The target is a DUF3617 domain-containing protein from Phenylobacterium sp.

Target sequence: LASCGEAVAPAPRGAVAKEASNLLLDAKGIPQFRPGLWELVRTDSSGDGGPERERQCLGEEANAELTKLLTATGTPACTVSRARRAGGIYVTSDCLQAGVRMKTSLDLTGSETAYRMKLSMEVVSPDGARDGGVVMADARWVGACPAGLAPGDSMAVD

Starting binder: QKKYRFPFIYAIFILFLIIQELFEYSDDDGAEELLKLIKQAMKEFGRFLKDKDDKFFRFFRFFKQ

This is the structural model for those sequences.
């Protein structure tokens, strides 16, 4: 019984959302997000223009649509994979045709009521030239959809 | 200030399908044409998301020419 003796690092203060930051997954491993009003903040690796903000009304059918999209299979030119990772899922697409390679990856973490998305894209030309970047988004559920904003709709936030 | 835009999370996953389609459909085109199609698709996808805005993919160098 000599397994004791390591100090445990203190839990972060005020991290309730992080403590609940595992995505809610259905039996098929597909993320489930609470219907209602979501607030989204988006940035990209260019840094130009600063964060963009918007609100979106997520309908009850959103989870079924996510399931359909996330279970799409690859094609002869593209290999698609999906795996569980800490706090979420990781989706990749690796396409190759005519010597052009395009790799896309999505890291989605969070919970039923908040998510962080990181989308990475890279295109490689036959001569080895590379192009690409990263888009980040943070989204959180903030309440019921207001009158006048139907499920599936969104609006910009000033 | 009310504007209706396509839900962001759907758009991200639709992008994966668009990319698959581009690579599948262009099997007899050369690399130069495929790169042009990728650029065009990303530009049009950005406009679809925000009516007129290609900022979504502005980190690609071929949008900065």

All structures and binding effects here are model predictions, not experimental findings.

## Step 1: Positions 16 and 23

With Phe16Lys and Phe23Ile, both in the binder's first helix, the design scores far below the start. Phe16 rested against target Val91, Thr104 and Leu106, and Phe23 against Cys78, Val100 and Met102. The variant cannot be placed reliably, but putting a charge on a largely nonpolar surface while removing two rings is probably costly.

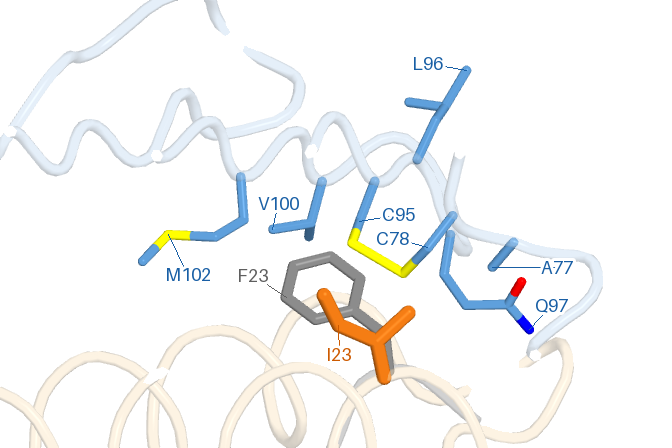
Phe23Ile near target Cys78, Val100 and Met102, with the old side chain gray, the new one orange and target residues blue. In every panel, a dashed line is a polar contact in that particular model; only those that persist from model to model count as bonds in the text.

## Step 2: Positions 29, 38 and 56

Asp29Glu, Ile38Met and Phe56Asn give what is expected to be a much weaker binder. Loop residue 29 contributes little either way, and Met38, in the second helix, keeps target Met102 and adds Val123. The likeliest loss is in the third helix, where polar Asn56 gives up the ring's contact with target Leu119.

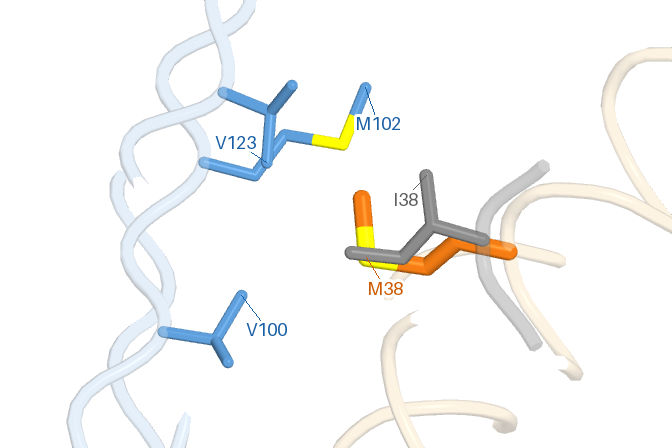
Ile38Met beside target Val100, Met102 and Val123.

## Step 3: Positions 7, 20 and 35

The combination of Pro7Ser, Gln20His and Leu35Phe scores above the start and becomes the parent sequence. In the second helix, Leu35 reached only target Val100, whereas the broader Phe35 spreads across Val123, Val124, Ser125, Ala129 and Arg130. His20, in the first helix, keeps target Cys78 and adds a hydrogen bond to Ser93, while loop residue 7 trades target Gly152 for a glancing contact with Gln56. The extra burial and the hydrogen bond could both contribute.

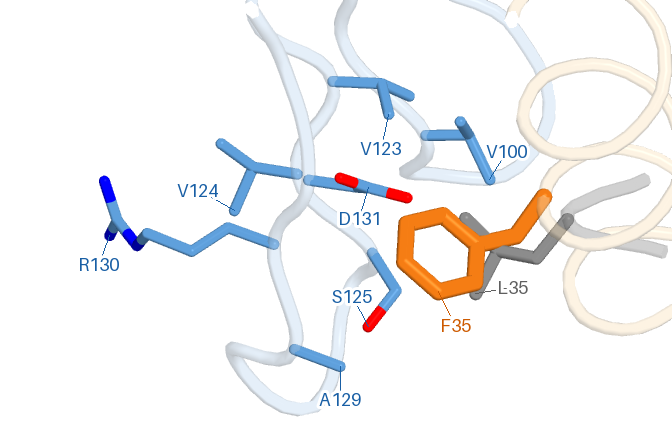
Leu35Phe against target Val123, Val124, Ser125, Ala129 and Arg130.

## Step 4: Positions 26, 39 and 45

Ser26Glu, Lys39Gly and Phe45Leu are predicted to make binding far weaker. In the parent sequence, the loop backbone at Ser26 hydrogen-bonds to target Gln97; in the second helix, Lys39 meets target Asp131 and Phe45 covers Leu119 and Met121. No dependable complex emerges. Glycine may loosen the helix, and leucine offers less surface than the ring.

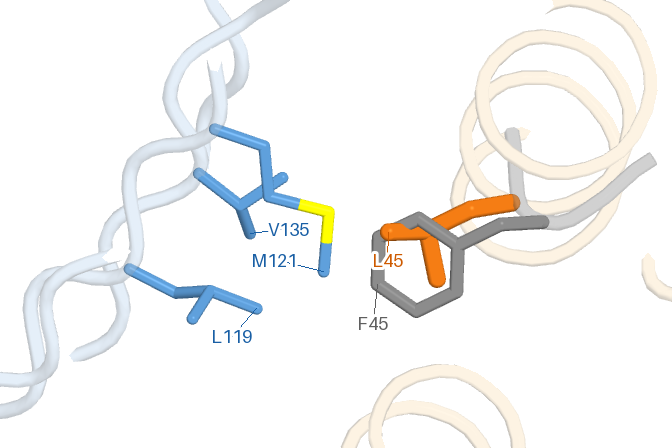
Phe45Leu near target Leu119, Met121 and Val135.

## Step 5: Positions 9, 10 and 45

A variant carrying Ile9Asp, Tyr10Leu and Phe45Leu is greatly inferior by the score. In the first helix, Ile9 sat against target Phe33 and Leu66, and Tyr10 against Glu65. The new binding mode is uncertain, but a carboxylate is a poor match for Ile9's greasy neighbours. Phe45Leu is again suspect, though not isolated.

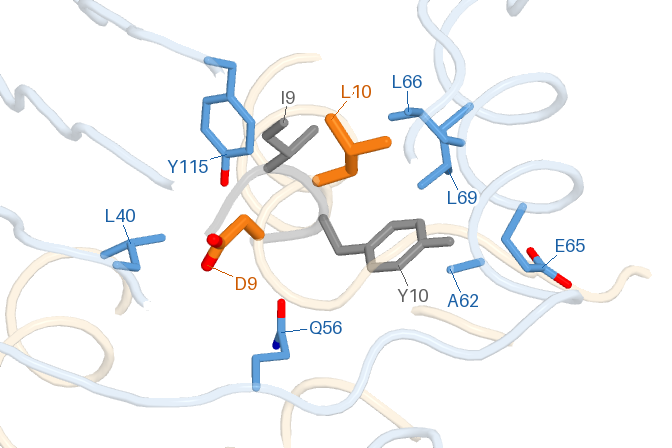
Ile9Asp and Tyr10Leu, laid onto the earlier pose, near target Glu65, Leu66 and Tyr115.

## Step 6: Positions 6 and 15

Phe6Lys and Leu15Phe drop the design far below the parent sequence in score. The loop's Phe6 lay against target Ser154, while Lys6 only grazes Gly152. Phe15 adds target Leu119 to its Met121 contact, but its first-helix neighbours Phe13 and Phe16 lose target Leu69 and Ser93, respectively. The larger ring may disturb how the helix sits.

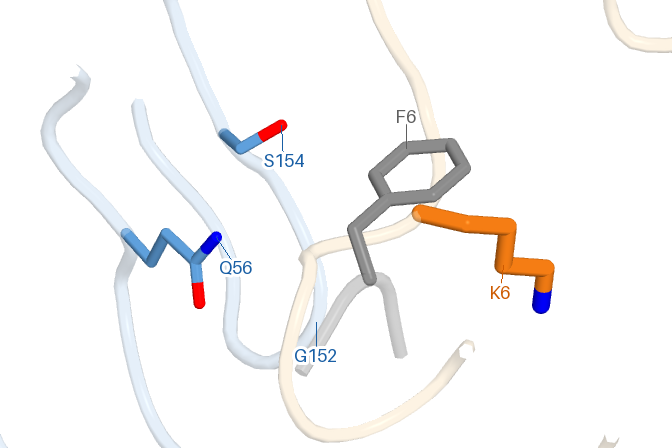
Phe6Lys near target Gln56, Gly152 and Ser154.

## Step 7: Positions 12 and 39

Ile12Ala with Lys39Arg scores about level with the parent sequence, which is retained. Shortening residue 12 in the first helix gives up most of its contact with target Met117 and Leu119, while Arg39 forms a salt bridge with target Asp131. The effects may cancel, or both may be small.

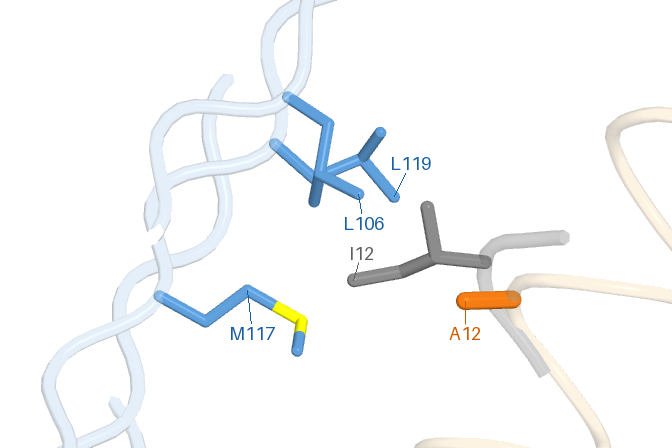
Ile12Ala beside target Leu106, Met117 and Leu119.

## Step 8: Positions 4 and 23

With Tyr4Thr and Phe23Tyr, the binder is predicted to bind more tightly, and both mutations enter the parent sequence. Tyr23 keeps the ring's contacts, adds target Ala77, and hydrogen-bonds to the backbone of target Val100 and Met102, presumably through its new hydroxyl. In the binder's N-terminal strand, Tyr4 only skimmed the target, whereas Thr4, a good strand former, pairs backbone to backbone with target Ser154. Either could account for the gain.

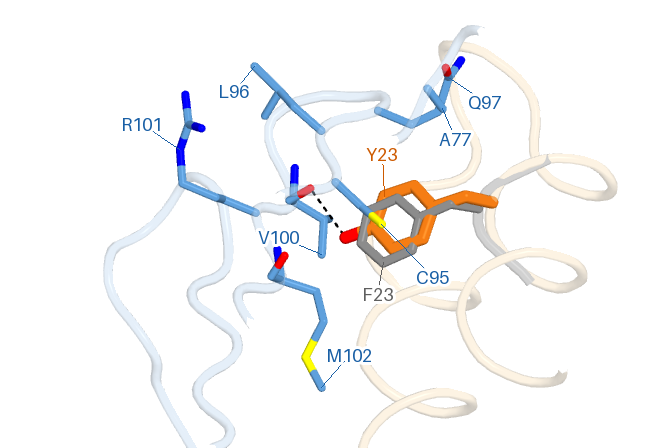
Phe23Tyr among target Ala77, Cys95, Gln97, Val100 and Met102.

## Step 9: Positions 39, 49 and 52

Lys39His, Leu49Glu and Lys52Pro score far below the parent sequence. Lys39 met target Asp131, Leu49 in the second helix leaned on target Arg42 and Val135, and the loop's Lys52 formed a salt bridge with target Glu54, though close to the like-charged Arg42. The variant has no trustworthy placement; losing a nonpolar contact and two positive charges beside acidic partners may explain why.

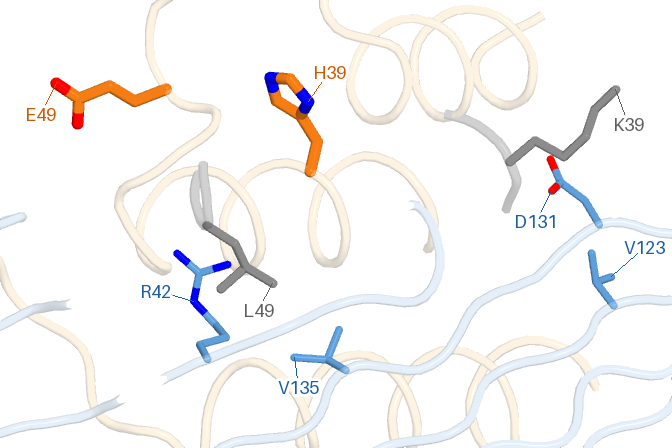
Leu49Glu and Lys39His, laid onto the earlier pose, near target Arg42, Asp131 and Val135.

## Step 10: Positions 4 and 61

Thr4Ile and Arg61Asn yield an expected weaker binder. Ile4 still pairs with target Ser154, but the binder's Lys2 loses its backbone pairing with target Ala156, suggesting a less secure strand. Residue 61, in the third helix, has no lasting target contact before or after.

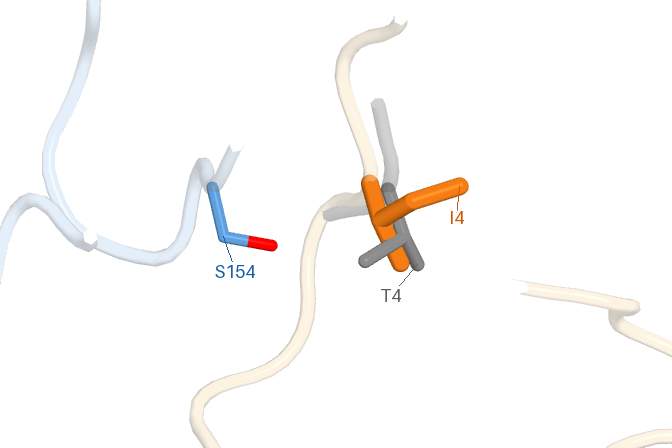
Thr4Ile beside target Ser154.

## Step 11: Positions 5 and 42

Arg5Lys and Met42Ile leave the score essentially unchanged, and neither is kept. Where the loop's Arg5 made only light contact, Lys5 forms a salt bridge with target Asp153. In the second helix, Ile42 holds target Met102 but loses methionine's reach to Met121, Asp131 and Gly132. A shorter hydrophobic residue seems tolerable, at least in this pairing.

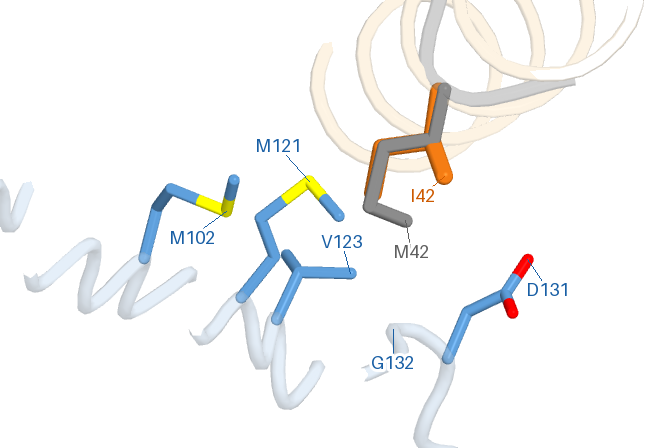
Met42Ile near target Met102, Met121, Asp131 and Gly132.

## Step 12: Positions 38 and 40

The second-helix pair Ile38Val and Gln40Leu is inferior by the score. Val38 still meets target Met102 and Val123, and residue 40 stays off the interface. The binder's distant Lys2 loses its pairing with target Ala156, but the local contacts offer no clear explanation.

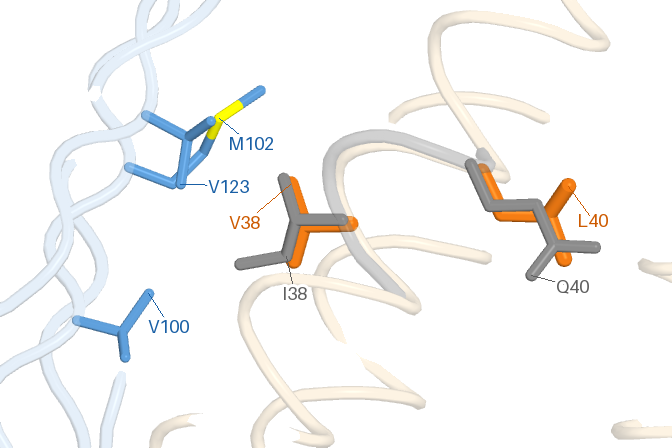
Ile38Val and Gln40Leu, with target Val100, Met102 and Val123.

## Step 13: Positions 6 and 9

Binding is predicted to be weaker with Phe6Lys and Ile9Val. Residue 6 switches its backbone hydrogen bond from target Ser154 to Gly152, and Val9 retains target Leu66 but loses Phe33. Valine, one carbon shorter, probably underfills this site.

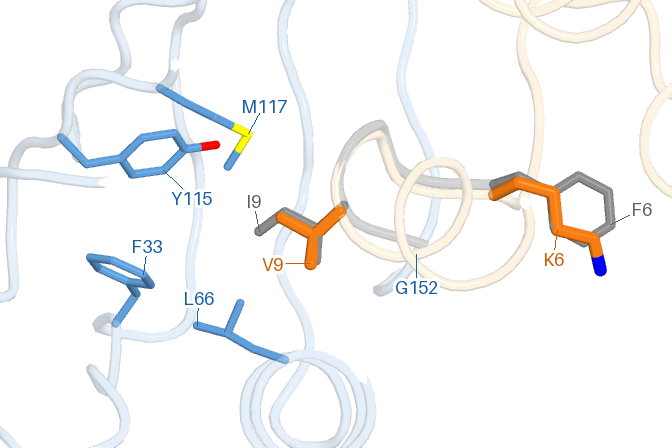
Ile9Val and Phe6Lys near target Phe33, Leu66 and Gly152.

## Step 14: Positions 5, 15 and 16

Together, Arg5Lys, Leu15Phe and Phe16Leu score below the parent sequence. Leu16 contacts target Thr104 instead of Leu69 and Ser93, Phe15 settles against target Met121, and Lys5 finds no steady partner. The strand also slips, with the binder's Lys2 pairing with target Ser154 rather than Ala156. The altered helix face may be shifting the whole binder.

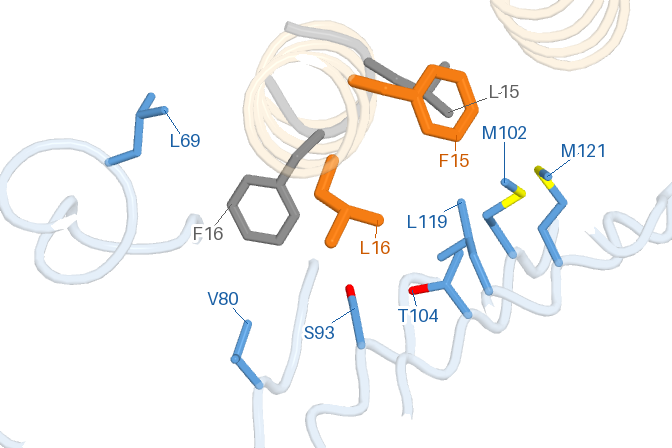
Phe16Leu and Leu15Phe near target Leu69, Ser93, Thr104 and Met121.

## Step 15: Positions 4 and 27

The Thr4Ile and Asp27Pro variant is expected to be a weaker binder. Loop residue 27 only brushes target Gln97 and Ala98 in either form. Ile4 keeps its backbone pairing, but the binder's Lys2 again loses target Ala156, and Lys3 loses its salt bridge with target Asp153. The recurrence suggests that threonine seats this strand better than isoleucine.

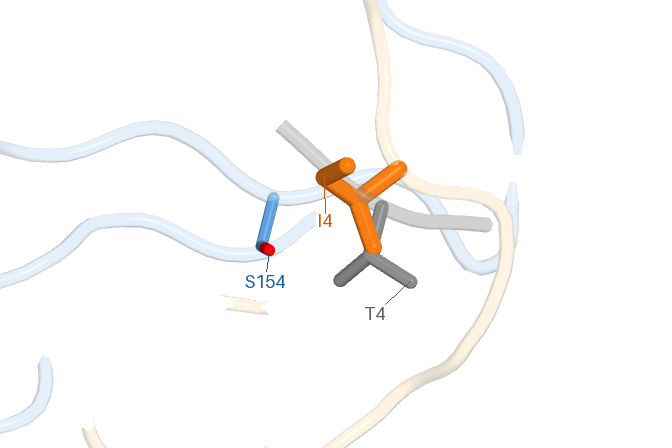
Thr4Ile next to target Ser154.

## Step 16: Positions 5, 9 and 16

Arg5Lys, Ile9Val and Phe16Leu are far inferior by the score. Lys5 hardly engages the target, Val9 exchanges target Phe33 and Leu66 for Tyr115, and Leu16 again moves to target Thr104. Shrinking two hydrophobic residues on one helix face plausibly compounds the damage.

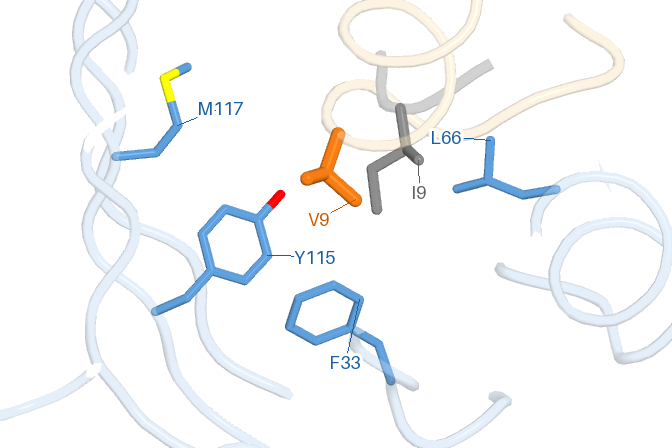
Ile9Val among target Phe33, Leu66, Tyr115 and Met117.

## Step 17: Positions 3 and 10

With Lys3Glu and Tyr10Trp, the design is predicted to bind more weakly. The strand's Lys3 formed a salt bridge with target Asp153 and a hydrogen bond to the Gly148 backbone; Glu3 keeps neither. Trp10 adds target Ala62 to its Glu65 contact, so the charge reversal is the likelier cause.

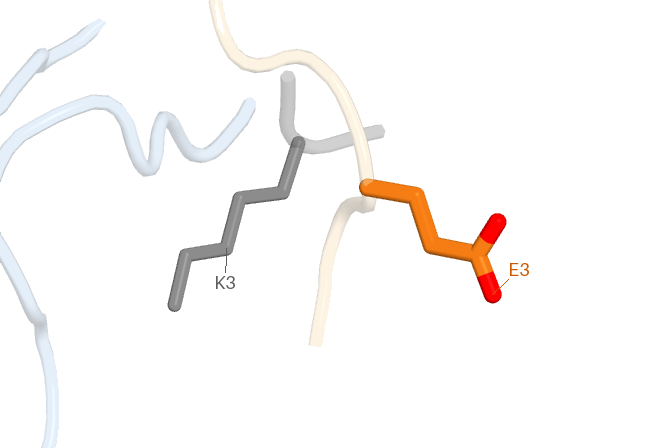
Lys3Glu, with the old binder laid onto the new pose and no target residue close enough to draw.

## Step 18: Positions 2, 9 and 42

Lys2Gln, Ile9Leu and Met42Gln put the score far below that of the parent sequence. The original residues paired with target Ala156, contacted Phe33 and Leu66, and lay across Met102 and Met121, respectively. The new complex is too uncertain to interpret, though polar glutamine may suit those methionines poorly, and leucine's different branching may not fit at position 9.

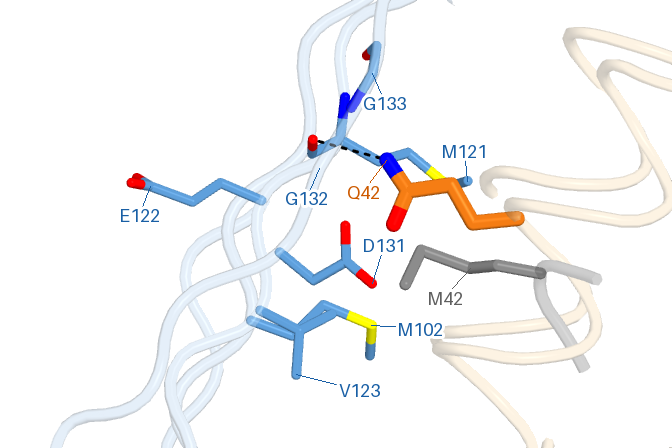
Met42Gln near target Met102, Met121, Asp131 and Gly132.

## Step 19: Positions 13 and 35

Phe13Val and Phe35Leu are expected to give a much weaker binder. In the first helix, Val13 keeps target Leu69 but swaps Lys68 for Glu65. Leu35 retains only target Val100 and Ser125, giving up Val123, Val124, Ala129 and Arg130. This supports a role for the ring at 35, although Phe13 is lost at the same time.

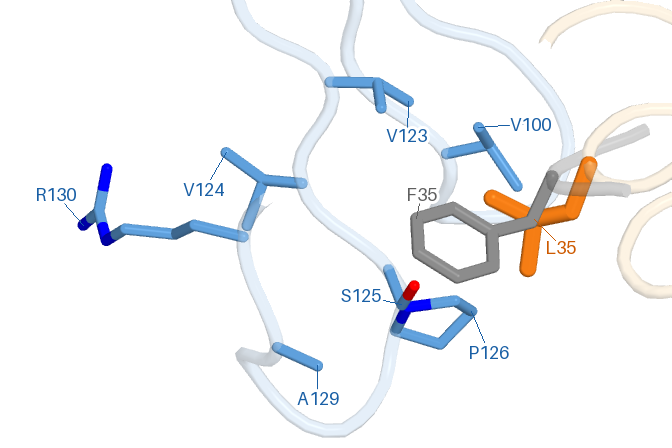
Phe35Leu beside target Val100, Val123, Ser125 and Arg130.

## What the target wants

The best design comes from step 8, carries Tyr4Thr, Pro7Ser, Gln20His, Phe23Tyr and Leu35Phe, and has a confidently predicted interface.

Final binder: QKKTRFSFIYAIFILFLIIHELYEYSDDDGAEELFKLIKQAMKEFGRFLKDKDDKFFRFFRFFKQ

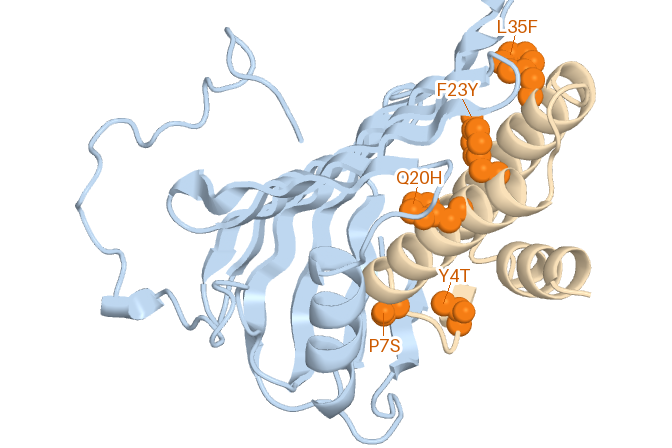
The final complex, with the target pale blue, the binder pale orange and side chains that differ from the start as orange spheres.

Mutations always came in groups, so individual preferences are inferences. The predictions favor a broad hydrophobic face on two binder helices. On the first, the unmutated Phe8 covers target Leu40 and Met117, Ile9 fits against Phe33 and Leu66, and Phe13 and Phe16 meet Leu69. On the second, Phe35 spans the target's Val123 to Arg130 stretch, residues 38 and 42 offer nonpolar side chains to Met102, and Phe45 and Leu49 cover Leu119, Met121 and Val135.

They also favor well-placed polar groups: His20 toward target Ser93, Tyr23 toward the backbone of Val100 and Met102, and lysine or arginine at 39 beside Asp131. The binder's N-terminal strand does best paired with target Ser154 and Ala156, with threonine at 4 and a positive residue at 3 facing Asp153.

The changes to avoid, by these predictions, are shrinking the rings at 13, 16, 23, 35 and 45, putting charged or strongly polar residues at 9, 16, 42 or 49, and reversing the charge at 3. Lysine at 6 and phenylalanine at 15 also appear only in lower-scoring designs, while positions 5 and 12 seem more forgiving.